# Designing a minibinder against bacterial acylphosphatase

Target, a bacterial acylphosphatase: MKIRAHIFVEGFVQRVGFRWWCLREAEKTGITGWVRNLLDGRAEAVFEGSKDKLEEMLEKCREGSWAAKPTHIDSIWEQPTGEFDSFKILPSE

Starting minibinder: DQQEIAEAEREIAEKERRIVRLGNQIQRLKRRLRRAERKAGDAGAADGAAARRYRRRRRRIRYELERAIEIFQEDDWEYDRLRAYLARQRRRQ

All structures and outcomes here come from computer prediction, and none was confirmed by experiment.

## 1. E16Q/F72Y/D76S/D80A

The variant E16Q/F72Y/D76S/D80A was strongly disfavored by the calculation, and the starting design was kept. In that design, E16 on the first helix lay against target W20. On the second helix, F72 covered target V16, G17, W20 and W66, while D76 and D80 each formed salt bridges with target R15 and R19. The variant could not be placed reliably. Removing both charges was a plausible cause, though no swap was isolated.

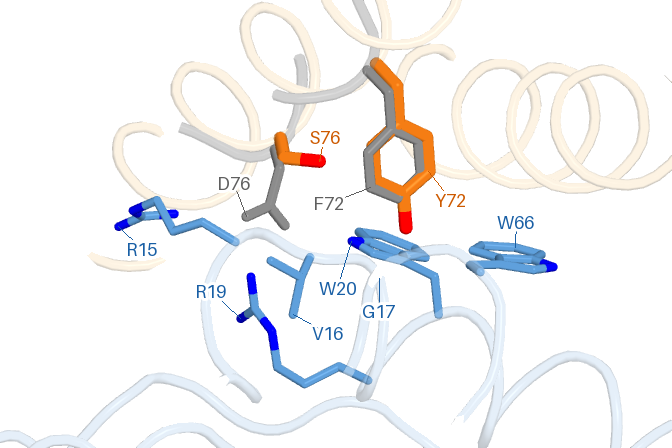
F72Y and D76S laid onto the earlier pose near target R15, R19, W20 and W66, with old side chains gray, new ones orange and target residues blue. Throughout, dashed lines are the polar contacts of just the one model drawn; the discussion ignores those that don't recur across predictions.

## 2. D76P

D76P gave a much poorer predicted binder, with no dependable pose. Besides pairing with the two arginines, the aspartate had hydrogen-bonded to target W20. A proline side chain can do neither and tends to break helices, so the loss could have reflected chemistry, backbone shape or both.

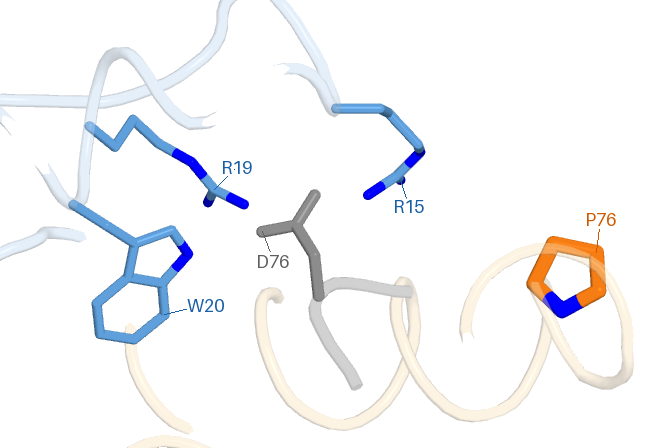
D76P laid onto the earlier pose beside target R15, R19 and W20.

## 3. F72V/Q73T/D76E/D80N

The predicted effect of F72V/Q73T/D76E/D80N was strongly negative, and the binding mode became uncertain. Binder Q73 had only grazed target R15, but the other swaps altered central contacts. Valine offered less surface than phenylalanine, glutamate lengthened one acidic side chain, and asparagine neutralized the other.

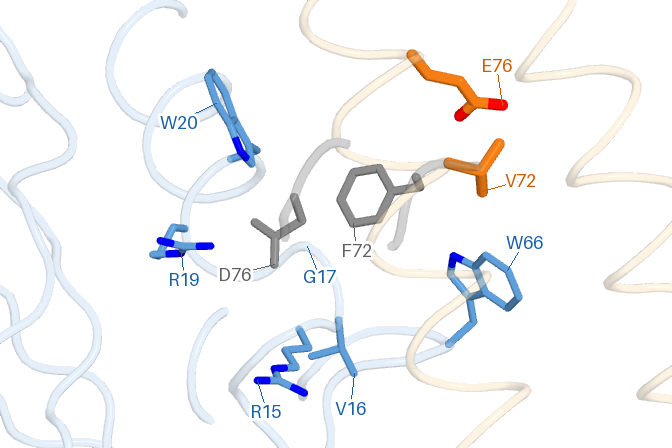
F72V and D76E with target R15, V16, G17, R19, W20 and W66.

## 4. R83P

R83P was predicted to be harmful. The arginine, on the second helix, had donated a hydrogen bond to the backbone of target I89. No reliable complex emerged with proline, which may have distorted the helix just one turn beyond binder D80.

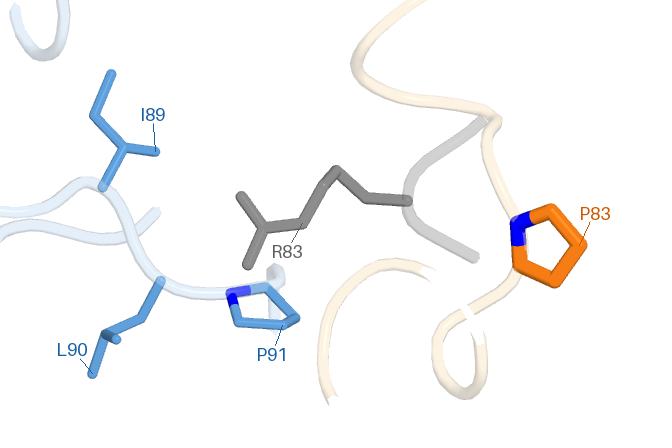
R83P laid onto the earlier pose near target I89, L90 and P91.

## 5. E16W/W77E/Y79K/R83V

E16W/W77E/Y79K/R83V was far inferior by the score and had no trustworthy pose. Binder W77 had rested on target R15, and binder Y79 on target W20. Trading both rings for flexible, charged side chains probably cost packing, although the bulkier residue at 16 or the lost hydrogen bond at 83 could also have mattered.

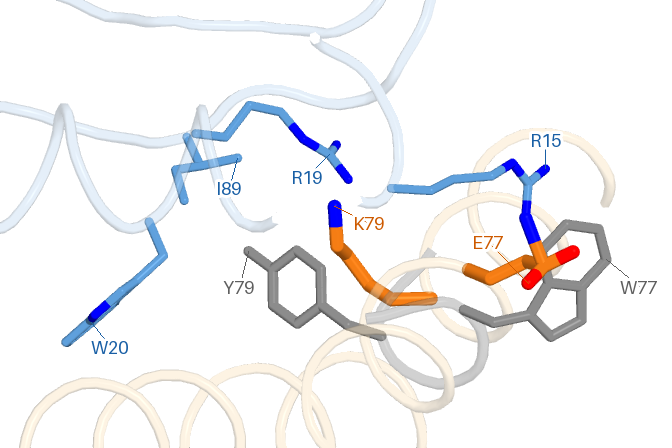
W77E and Y79K with target R15, R19, W20 and I89.

## 6. I19V/D80E

The calculation heavily disfavored I19V/D80E. Binder I19, on the first helix, had touched target W20, and valine shortened it by one carbon. Glutamate preserved the charge at 80 but lengthened its reach toward target R15 and R19. Salt bridges depend on geometry as well as charge, but without a credible pose the cause remained unclear.

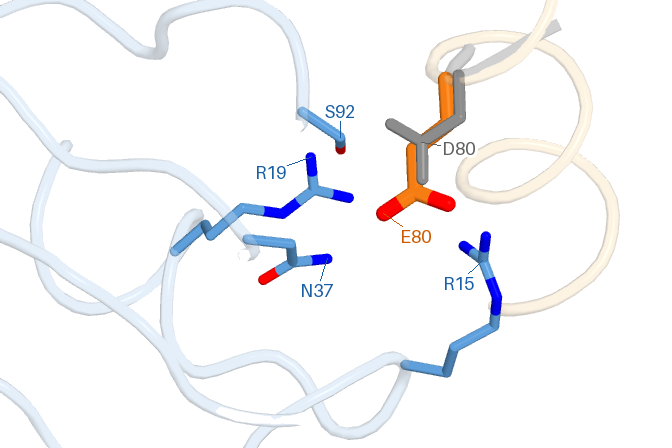
D80E laid onto the earlier pose near target R15, R19, N37 and S92.

## 7. D76Q/Y79F

D76Q/Y79F was predicted to be very harmful and left the placement unresolved. Phenylalanine retained the kind of ring that had met target W20, whereas glutamine could not form salt bridges with target R15 and R19. Position 76 was therefore the likelier culprit.

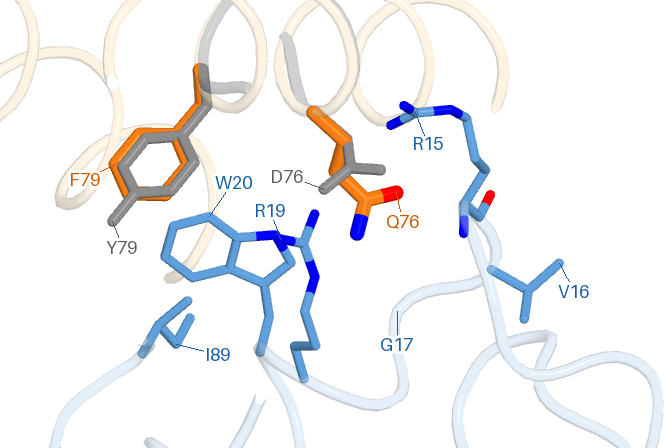
D76Q and Y79F laid onto the earlier pose near target R15, R19, W20 and I89.

## 8. D80K/R83M

D80K/R83M made a far poorer predicted binder, so the starting design remained the best design so far. Methionine could not supply the hydrogen bond to target I89, and lysine put a positive charge where aspartate had paired with two target arginines. Repulsion was a reasonable inference, though no reliable pose showed it.

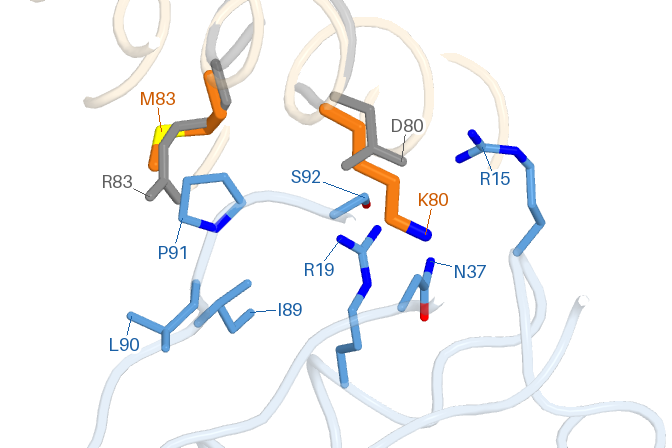
D80K and R83M laid onto the earlier pose near target R15, R19, I89 and P91.

## 9. K30I

K30I was favored by the calculation and became the best design so far. The lysine, on the first helix, had hydrogen-bonded to the backbone of target W66. Isoleucine packed against that tryptophan instead, and binder D76 gained a backbone hydrogen bond with target R15. Nonpolar contact apparently suited this loop better than the lysine's polar link.

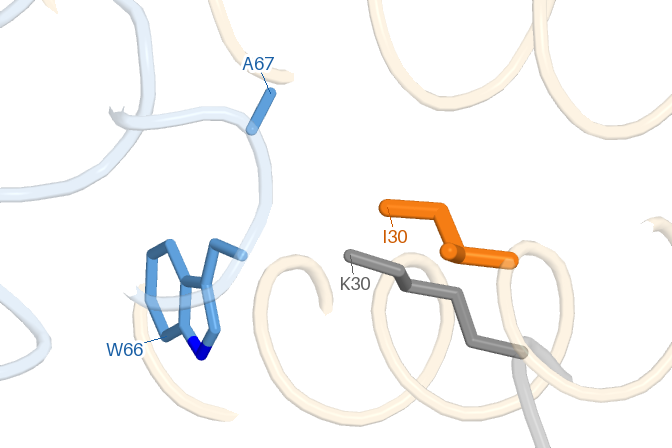
K30I beside target W66 and A67.

## 10. I19V

I19V alone had a negative predicted effect and was set aside. Isoleucine had packed against target W20, and with valine the pose became uncertain. In this background, even a small loss of nonpolar surface seemed to matter.

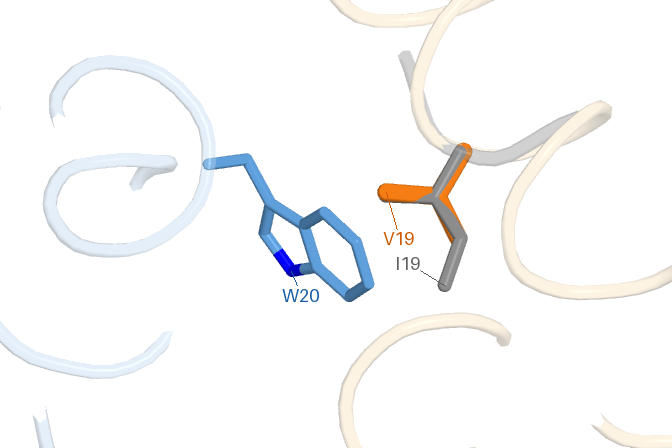
I19V beside target W20.

## 11. G23F/I30G/R31G/A46G

G23F/I30G/R31G/A46G was superior by the score, and all four swaps were carried forward. On the first helix, G23 had scarcely reached target W66, but phenylalanine spread across target G17, W20, W21 and R24. Binder V20 also came to rest on target W20.

These gains apparently outweighed several losses. Binder positions 30 and 72 lost contact with target W66, and D76 lost its packing and backbone hydrogen bond with target R15. Position 31 and loop position 46 made no lasting contact before or after. The new ring was the likeliest source of the benefit, but it was not tested alone.

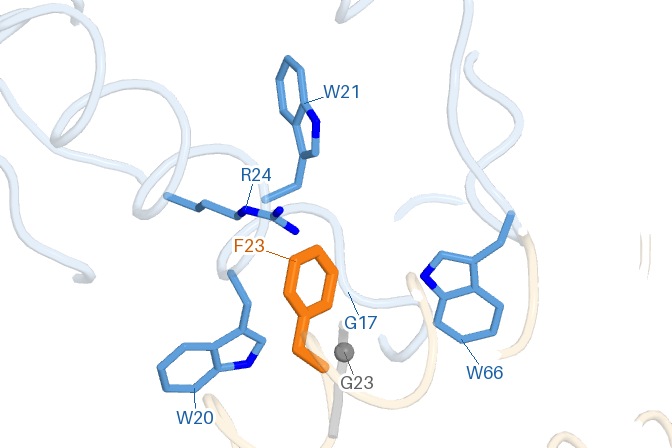
G23F with target G17, W20, W21, R24 and W66.

## 12. A40I/R83L

A40I/R83L was predicted to be helpful and became the best design so far. Neither residue at binder position 40 engaged the target. At 83, arginine had hydrogen-bonded to target I89 and touched P91. Leucine packed against both, and binder Y79 also gained contact with target I89. This suggested that nonpolar packing could replace the hydrogen bond.

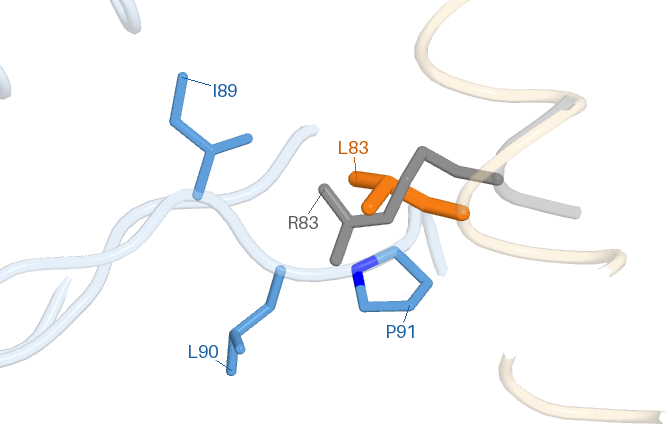
R83L beside target I89, L90 and P91.

## 13. E16W/I26F

E16W/I26F was much inferior by the score and was dropped. On the first helix, E16 had contacted target W20, and I26 had contacted target W66. Both swaps introduced large rings, and no dependable pose remained. E16W had also appeared in variant 5, which raised the suspicion of crowding at 16 without establishing it.

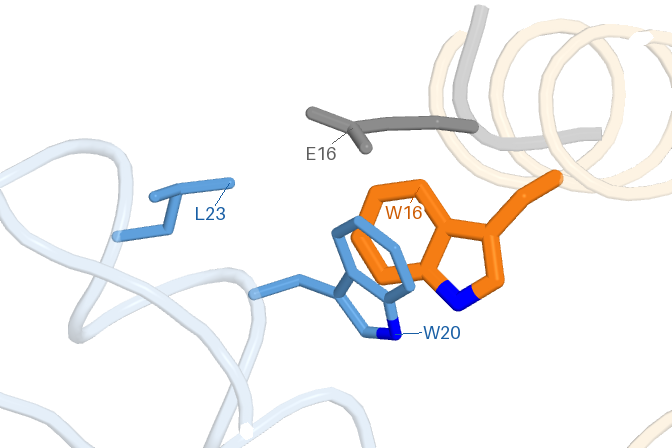
E16W laid onto the earlier pose near target W20 and L23.

## 14. V20A/L83W

V20A/L83W was a poorer predicted binder than the best design so far. Alanine only brushed target W20, where valine had packed. Tryptophan kept the leucine's contact with target P91 but lost I89. A smaller side chain and a larger one had each given up a contact, suggesting that fit mattered more than bulk.

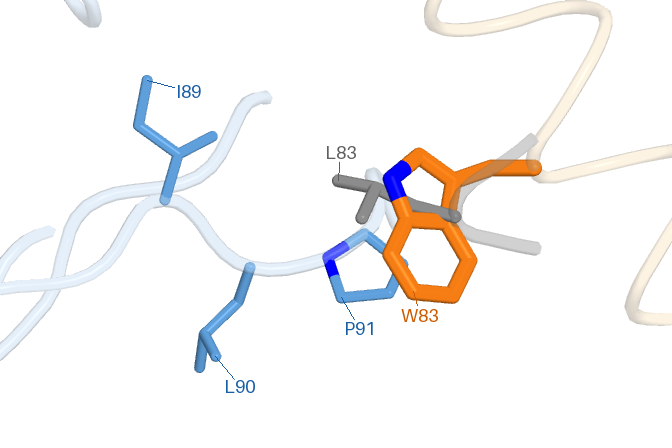
L83W beside target I89, L90 and P91.

## 15. V20M/Y79W

The calculation disfavored V20M/Y79W, and it was not kept. Methionine still touched target W20, and the new tryptophan met target W20 and I89 as tyrosine had. However, binder D76 and D80 both lost their salt bridges to target R15. The larger side chains may have shifted the interface enough to disturb those neighboring charge pairs.

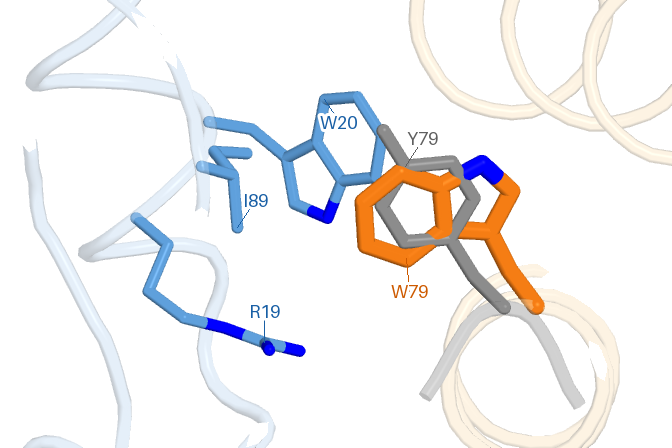
Y79W with target R19, W20 and I89.

## 16. I19V/I26Y

The predicted effect of I19V/I26Y was positive, and the variant became the best design so far. Valine maintained the contact with target W20. Whereas I26 had touched only target W66, tyrosine packed on target V16, W66 and A67 and hydrogen-bonded to the V16 backbone. Binder L65, on the second helix, also reached target W66.

Since I19V alone had been disfavored earlier, tyrosine probably drove the gain, although the background had changed since that test.

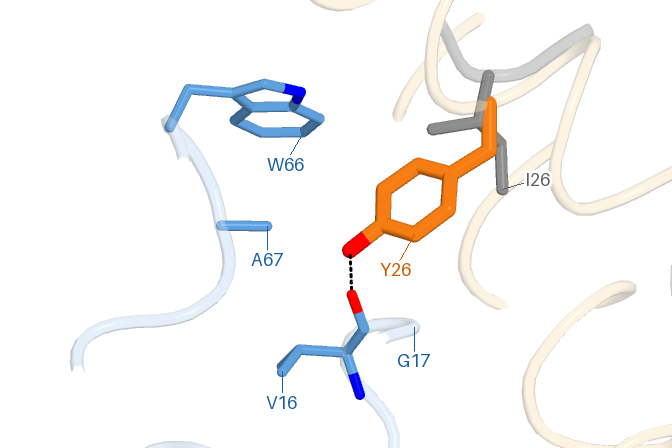
I26Y with target V16, G17, W66 and A67.

## 17. F23L/D76V

F23L/D76V was predicted to be highly harmful, yielded no reliable complex and was discarded. Leucine removed the ring that had covered target G17, W20, W21 and R24. Valine removed the carboxylate that had linked target R15, R19 and W20. Either loss might have been enough.

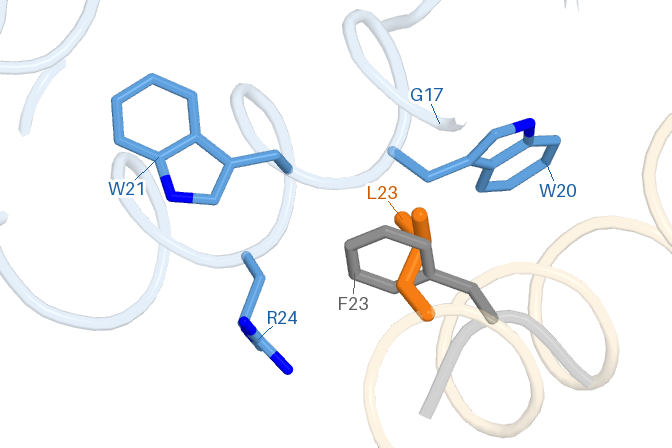
F23L laid onto the earlier pose near target G17, W20, W21 and R24.

## 18. V19L/F23Y/Y26I/L65V

V19L/F23Y/Y26I/L65V was inferior by the score. Binder L19 and Y23 retained their predecessors' partners, and D76 regained its packing and backbone hydrogen bond with target R15. However, isoleucine at 26 kept only target W66, losing A67 and both interactions with V16, while valine at 65 no longer held contact with W66. Thinner coverage of these target loops was the most plausible explanation.

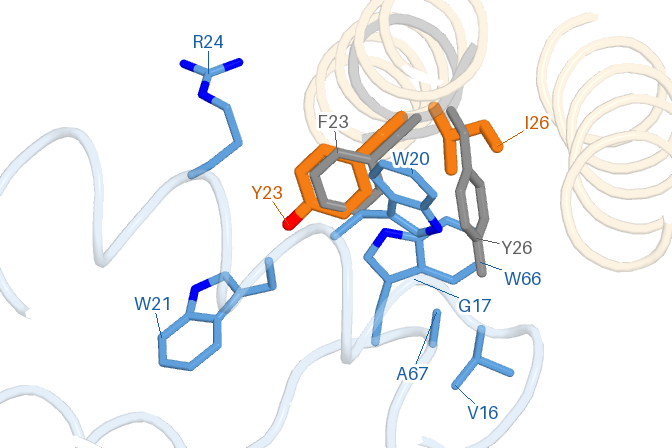
F23Y and Y26I with target V16, G17, W20, W21, R24, W66 and A67.

## What the predictions favored

Variant 16 was the best overall, a far better predicted binder than the starting design, with a confidently modelled interface. It carried I19V/G23F/I26Y/K30G/R31G/A40I/A46G/R83L.

Final sequence: DQQEIAEAEREIAEKERRVVRLFNQYQRLGGRLRRAERKIGDAGAGDGAAARRYRRRRRRIRYELERAIEIFQEDDWEYDRLLAYLARQRRRQ

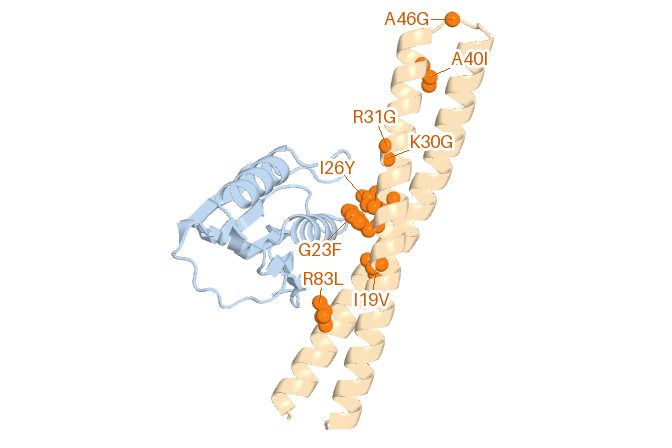
The final complex, with the target pale blue, the binder pale orange and side chains that differ from the start as orange spheres.

The predictions favored aspartates at binder positions 76 and 80, facing target R15 and R19, with Q73 and W77 also engaging R15. Every variant that replaced either aspartate fared much worse, even with glutamate, although only D76P was tested alone.

Around target W20, the preferred binder supplied rings at F23, F72 and Y79, supported by E16, V19 and V20. Tyrosine at 26 combined packing with a backbone hydrogen bond, sharing target W66 with binder R34, L65 and I69. Leucine at 83 suited the nonpolar patch at target I89 and P91.

The calculations argued against proline in the second helix and against neutralizing or reversing the acidic pair. More tentatively, because these swaps came in combinations, they discouraged tryptophan at 16, 79 or 83 and smaller side chains in place of V20, F23, Y26, L65 or F72.